The target was lymphocyte antigen 86, from therian mammals.

Target sequence: MKIFMTPLVALVLLCPSCSSKWTTHTACKDDKLELLYQSCDPLQDFGFSVDHCNNPLSENVNIRFGIILRYDINELFLDINLFSMQKSIFSFSYPVCEVDFPKFSFCGRKKGEKIYYAGKIHNPSFPIGKGEYHILLRLHNENNFTITCANITVISY

Starting nanobody, numbered sequentially along the chain: DVQLVESGGGVVQPGGSLRLSCVASGYTSGINFMGWYRQAPGKEREKVAHIVGSFFTDYADSAKGRFTISRDESKNTVYLQMNSLRPEDTAAYYCRALRFGGSVDYWGQGTLVTVSS

Here is the predicted structure of the unmutated complex.
């Protein structure tokens, strides 16, 4: 019976909000466009990158990301919420994994697995006007459990 | 909640054209993703095209250059213009909608397209 809880350890257990926010990372940066991301997942930071930050972005954009699954993903949905001046101006959901139509090799994987994707996504290639844009991304499964979450900042020069 | 009703299917000869319509009714707030899917007998359902809002479109490779998806938000209607039809386009065509933040897909009952001589 040699378990010691110091006052500092006890204080940390009583103050969950003492945890640091995750670091803001650069997904890609060019002279005219910079993409930053920050995990809003309280349990993980994660990797995300975009190969080229041209403005406009190419019709096929190469991305890489890696996350750990907290829940099974028999289905997977991406919620996209675009903000301007802290006000939501457009939102939609995209079906990433479907039971009848598994688009990606990571679809159907189980809780505890690490998934990695490196490949192209389709992008409508039009110029991004000068300014700073904020996008909240949320991945969730068929039971509406959050898999992970990201705050995206897009800076167009 | 939301009901999707497709129309415009039928029998056409190879090289012909059809225009499918899908009318959404009921509580449509938050529905910005809509799409067309198809299922041929004995095959898995596959995406044909989708549209976000009235402006972001994406197409399956089999549809590129021949099919055009569009949406009239004032009529809550999404369209699929199908040109240069081939026998392999024969399938039941389904409309789909997805509400922001939801895990429930909305599907229409389908409309049959037959391309044959």
């Amino acid at each position: 019976m040699k378990i010691f809880m110091t006052p500092l350890v006890a204080l940390v257990l009583l103050c969950p909000s003492c945890s640091s926010k995750w670091t803001t990372h650069t997904a890609c940066k060019d002279d005219k466009l910079e993409l930053l991301y920050q995990s809003c997942d309280p349990l993980q930071d994660f990797g995300f990158s975009v190969d080229h930050c041209n403005n406009p972005l190419s019709e096929n954009v190469n991305i890489r990301f890696g996350i750990i699954l907290r829940y099974d993903i028999n289905e997977l949905f991406l919620d996209i919420n675009l903000f301007s001046m802290q006000k939501s101006i457009f939102s939609f959901s995209y079906p990433v994994c479907e039971v009848d139509f598994p688009k990606f090799s990571f679809c159907g994987r189980k809780k505890g697995e690490k998934i990695y994707y490196a490949g192209k996504i389709h992008n409508p290639s039009f110029p991004i006007g000068k300014g700073e844009y904020h996008i909240l991304l949320r991945l969730h499964n068929e039971n509406n459990f959050t898999i992970t979450c990201a705050n995206i900042t897009v800076i167009s020069y | 909640d939301v009901q999707l009703v497709e129309s415009g299917g039928g029998v056409v000869q190879p090289g012909g054209s059809l225009r499918l319509s899908c009318v959404a009714s009921g509580y449509t707030s938050g529905i910005n993703f809509m799409g067309w899917y198809r299922q041929a007998p004995g095959k898995e359902r596959e995406k044909v095209a989708h549209i976000v809002g009235s402006f972001f479109t994406d197409y399956a490779d089999s549809a590129k250059g021949r099919f055009t998806i569009s949406r009239d938000e004032s009529k809550n209607t999404v369209y699929l213009q199908m040109n240069s039809l081939r026998p392999e386009d024969t399938a039941a065509y389904y409309c789909r909608a997805l509400r922001f933040g939801g895990s429930v897909d909305y599907w229409g009952q389908g409309t049959l397209v037959t391309v044959s001589s």

All the structures and binding effects that follow came from calculation, and none was measured.

## F100T and G101H

The first variant paired F100T with G101H in the binder's CDR3, and predicted binding was much weaker. F100 had rested against target D79, N81, S91 and F92, while the backbone of G101 had hydrogen-bonded to target D79 and S93. The variant could not be placed reliably on the target. Threonine offers far less surface than phenylalanine, and histidine may have crowded a close backbone approach, but either edit could have been responsible.

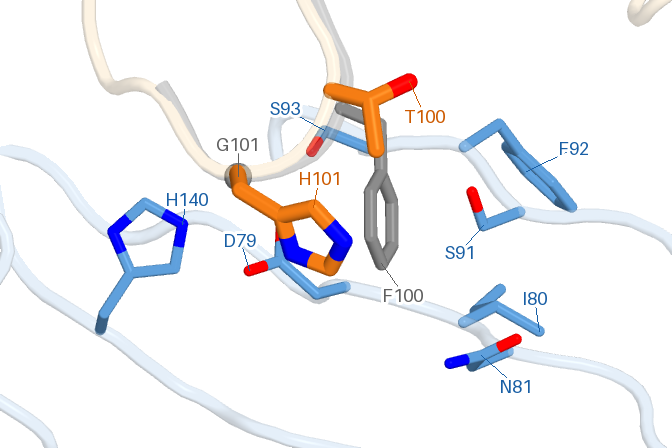
F100T and G101H near target D79, N81, S91, F92 and S93, with old side chains in gray, new ones in orange and target residues in blue. Only one of the repeated predictions is pictured each time, with dashes for its possible hydrogen bonds; the text counts only contacts that most of the models share.

## N32P

The calculation strongly disfavored N32P, in CDR1. The asparagine had lain against target F90 and F92 and hydrogen-bonded to the backbone of target S91. Proline kept only the F92 contact, and binder G101 also lost its bond to target D79. With no hydrogen-bond donor and a constrained backbone, proline was probably a poor partner for this target strand.

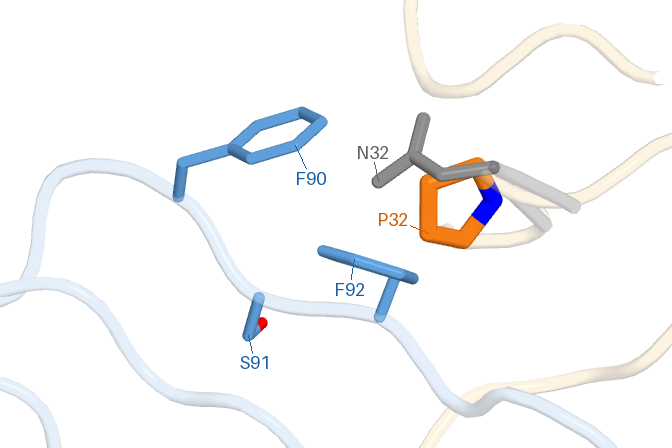
N32P beside target F90, S91 and F92.

## F33L and R96H

Together, F33L in CDR1 and R96H in CDR3 were predicted to be very damaging. Binder F33 had packed against target Y94 and P95, and binder R96 had touched P95 while forming a salt bridge with target E98. No dependable binding geometry emerged. Leucine lacks the flat ring, and histidine is shorter than arginine and mostly uncharged, so either change might have undermined this patch.

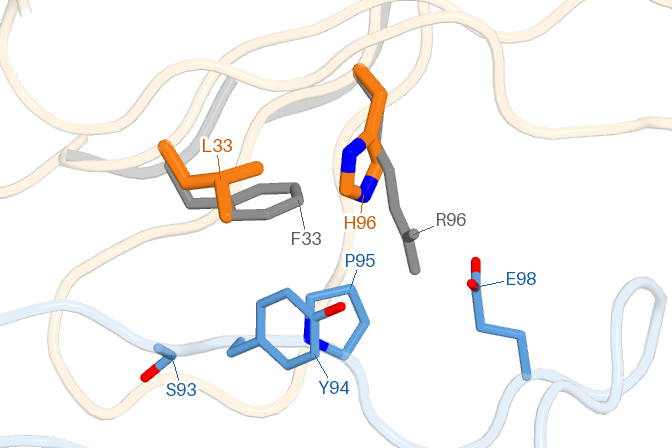
F33L and R96H laid onto the earlier design's pose, with target S93, Y94, P95 and E98.

## L98Y

With L98Y, predicted binding became far weaker. This CDR3 leucine had nestled among target F77, S93, Y94 and P95, whereas the tyrosine variant found no convincing position on the target. The likely inference was that the space suited a compact, branched side chain and could not accommodate a long, rigid ring.

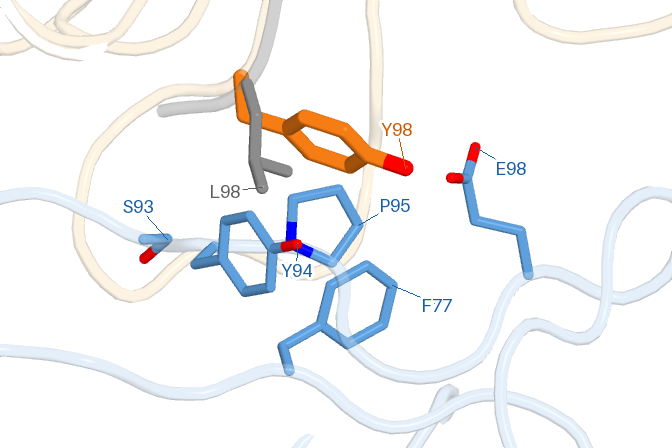
L98Y among target F77, S93, Y94, P95 and E98.

## F33Y and D105P

The combination of F33Y and the CDR3 edit D105P was predicted to be tolerated, without a clear gain. Tyrosine preserved the ring's contacts with target Y94 and P95. Binder D105 had sat near target E75, placing two negative charges close together, and proline removed that pairing and touched target F77. Any benefit was either small or offset within the pair. The starting sequence remained the working design.

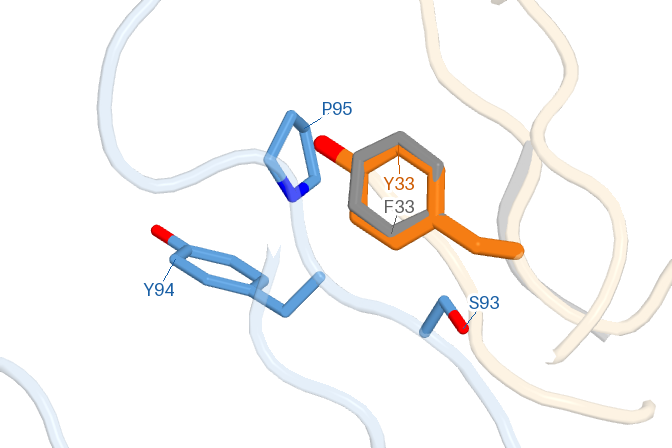
F33Y next to target S93, Y94 and P95.

## L98V and F100Y

Predicted binding hardly moved when L98V was combined with F100Y. Valine still met target F77, S93 and P95, though it no longer reached Y94. Tyrosine retained target D79, S91 and F92 but lost N81. A smaller branched residue and a similar aromatic ring apparently preserved enough of the fit, and neither edit was kept.

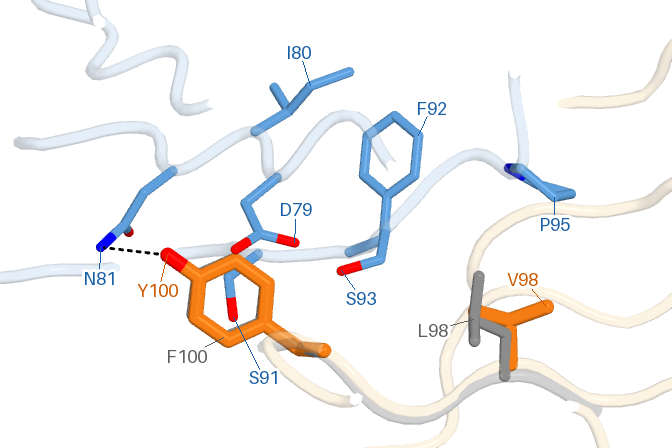
F100Y and L98V with target D79, N81, S91, F92, S93 and P95.

## F33A

On its own, F33A was heavily disfavored by the calculation. Alanine removed the ring that had covered target Y94 and P95, and the model no longer settled on a trustworthy complex. Alongside the tolerated variant containing tyrosine, this suggested that position 33 needed a broad side chain, probably an aromatic one.

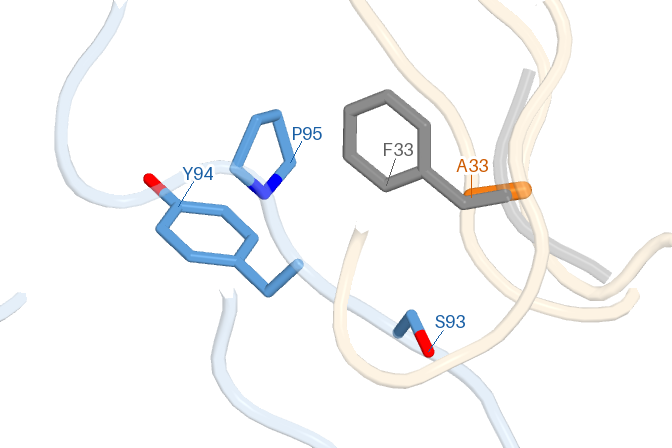
F33A laid onto the earlier design's pose, near target S93, Y94 and P95.

## L98M

The edit L98M was predicted to do severe damage. Methionine kept target F77, S93 and P95 but lost Y94. Elsewhere, binder D58 parted from target H122, and binder G101 lost its hydrogen bond to target D79. The valine variant had also lost Y94, so that loss seemed insufficient as an explanation. More plausibly, the longer, unbranched chain disturbed how the binder was seated.

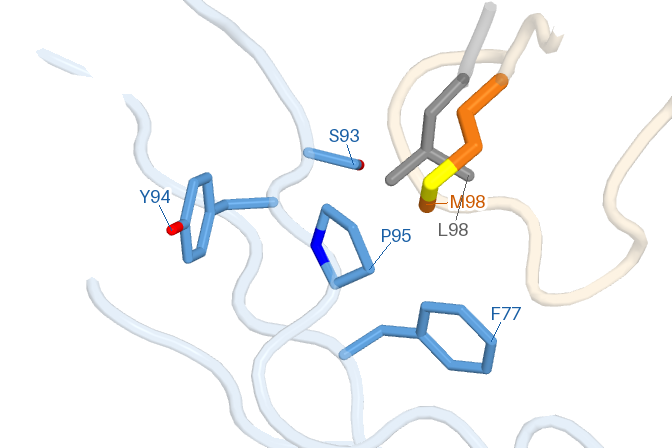
L98M among target F77, S93, Y94 and P95.

## F56Y

In CDR2, F56Y left predicted binding about where it had been. Phenylalanine had leaned on target F126, and tyrosine leaned on P124 in the same target loop. Exchanging one nonpolar partner for another seemed an even trade, and the working design stayed as it was.

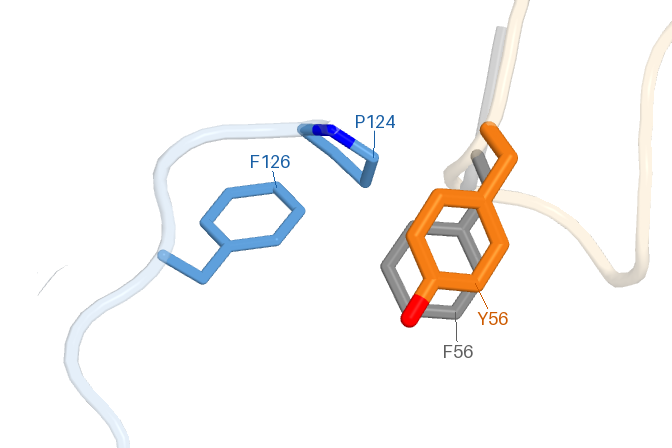
F56Y beside target P124 and F126.

## F56W

Predicted binding was stronger with F56W. In place of the old contact with target F126, tryptophan spread across target F92, Y94, H122 and P124. Its larger ring system probably bridged the strand and neighboring loop in a way that phenylalanine and tyrosine could not.

The rest of the interface adjusted too. Binder F55 took up target F126, binder F100 reached target I80, and binder Y37 hydrogen-bonded to target E98, although binder G101 lost its bond to target S93. This variant became the working design.

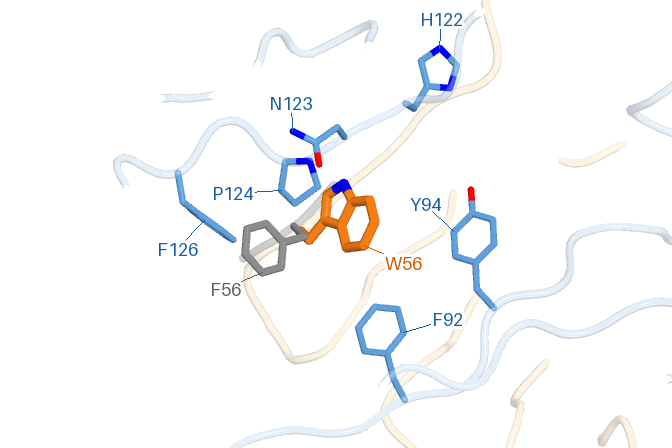
F56W with target F92, Y94, H122, P124 and F126.

## R99M

The calculation was largely indifferent to R99M, in CDR3. Arginine had only grazed target S93, and methionine did the same. Binder F100 lost target I80, and binder G101 and S103 lost their interactions with target N144, with little net effect. The positive charge thus appeared dispensable, but the edit was not carried forward.

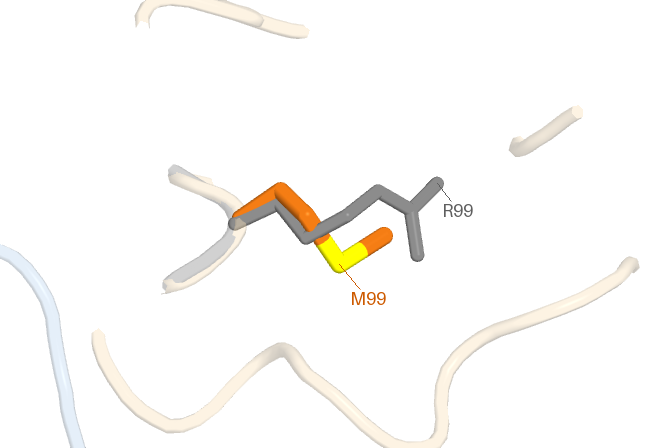
R99M, with no target residue close enough to be drawn.

## G102S and D105S

Two CDR3 edits, G102S and D105S, were together predicted to be advantageous. Glycine 102 had just brushed target H140, and serine brushed both H140 and S93. At binder position 105, serine removed the negative charge near target E75 and made no lasting contact of its own.

Relief of repulsion could have helped, as could a less flexible loop. However, the earlier variant containing D105P had removed the same charge without a gain, and neither serine was tried alone. Both joined W56 in the working design.

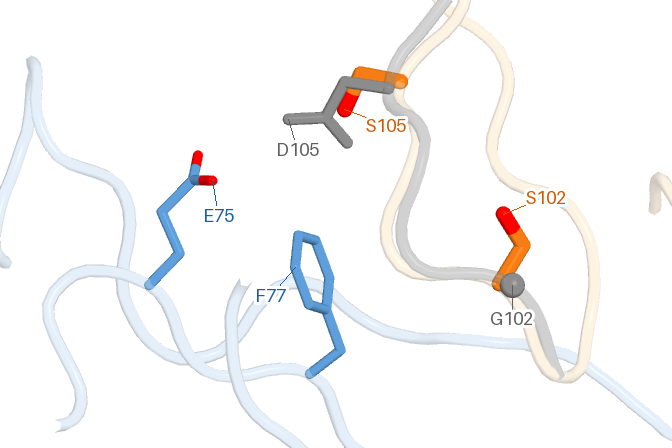
G102S and D105S, shown with target E75 and F77.

## R99N

Predicted binding weakened with R99N. Like arginine, asparagine made only glancing contact with target S93. The variant even gained a salt bridge from binder R45 to target D100 and a backbone hydrogen bond from binder G101 to target S93, so the contacts did not explain the outcome. Since methionine had been tolerated, a long side chain may have supported the loop better. R99 stayed.

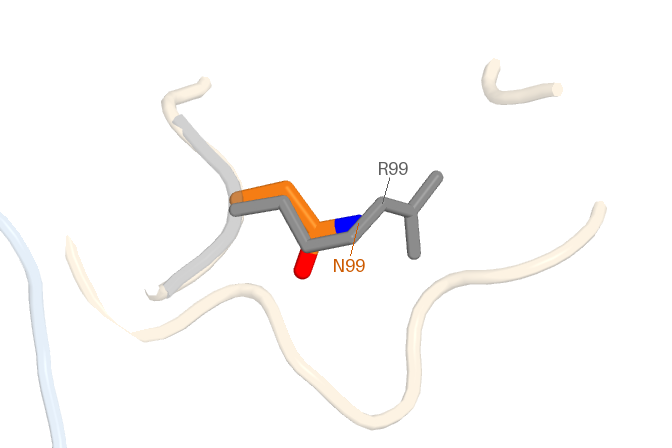
R99N, with no target residue near enough to appear.

## L98F and G101L

The pair L98F and G101L was sharply disfavored by the calculation. In the working design, L98 had contacted target F77, S93 and P95, and the G101 backbone had bonded to target D79 and N144. The variant yielded no credible arrangement of the complex. It echoed earlier results with a ring at 98 and a bulky residue at 101, so crowding was plausible at either site.

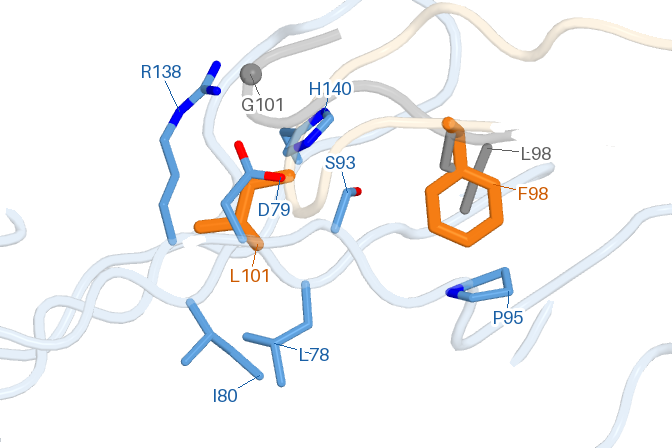
G101L and L98F laid onto the earlier design's pose, with target D79, I80, S93, P95, R138 and H140.

## F100Y

Tried alone, F100Y was predicted to be roughly neutral. Tyrosine matched the phenylalanine's contacts with target D79, I80, N81, S91 and F92. Binder G101 regained its bond to target S93, while binder L98 lost target P95 and binder S103 stopped packing against target N144. The ring appeared to do the work, with no evident benefit from the hydroxyl, and F100 was retained.

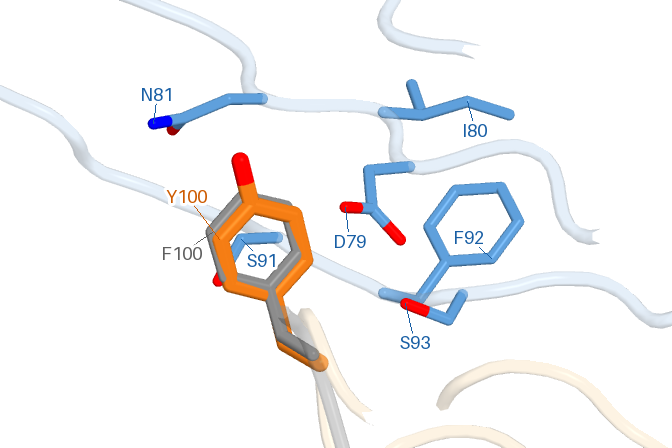
F100Y against target D79, I80, N81, S91, F92 and S93.

## The resulting design

The best design overall carried F56W, G102S and D105S. Its predicted binding was much stronger than that of the starting nanobody, and its interface was modelled with confidence.

Final sequence: DVQLVESGGGVVQPGGSLRLSCVASGYTSGINFMGWYRQAPGKEREKVAHIVGSFWTDYADSAKGRFTISRDESKNTVYLQMNSLRPEDTAAYYCRALRFGSSVSYWGQGTLVTVSS

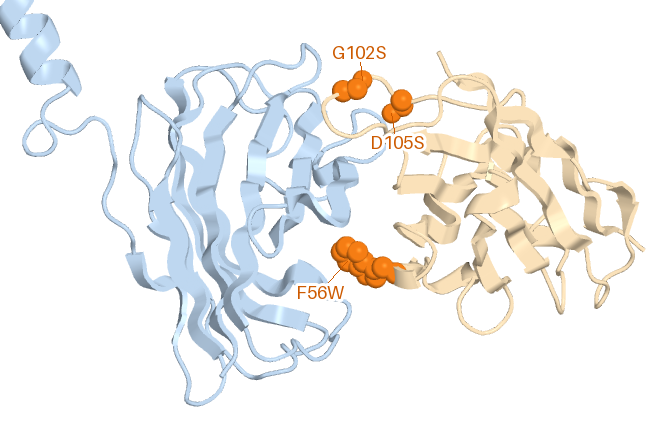
The whole final complex, with the target in pale blue, the binder in pale orange and the side chains that differ from the start as orange spheres.

## What this target wanted

The predictions favored covering the target strand from F90 to P95 with aromatic and other nonpolar side chains. On the binder, that meant phenylalanine or tyrosine at 33 and 100, and a compact, branched residue at 98, preferably the original leucine. Tryptophan at 56 gave the only gain attributable to a single edit, and in the final model it lay against target F92 and P124. Binder H50, V52, F55 and D58 completed the CDR2 surface, though they were never varied.

Around that packing, the favored designs kept binder N32 bonded to the backbone of target S91, R96 paired with target E98, and G101 and S103 bonded to target N144, with G101 also holding D79. The evidence for R96 and G101 came only from paired edits, and S103 was untested. Serines at 102 and 105 were favored as a pair, leaving no binder acid at 105 to face target E75.

The calculations argued against proline at 32, alanine at 33, tyrosine or methionine at 98 and asparagine at 99, and both variants with a bulky residue at 101 fared poorly. Extra size was rewarded at the CDR2 edge, while the center of CDR3 appeared to need the close fit it already had.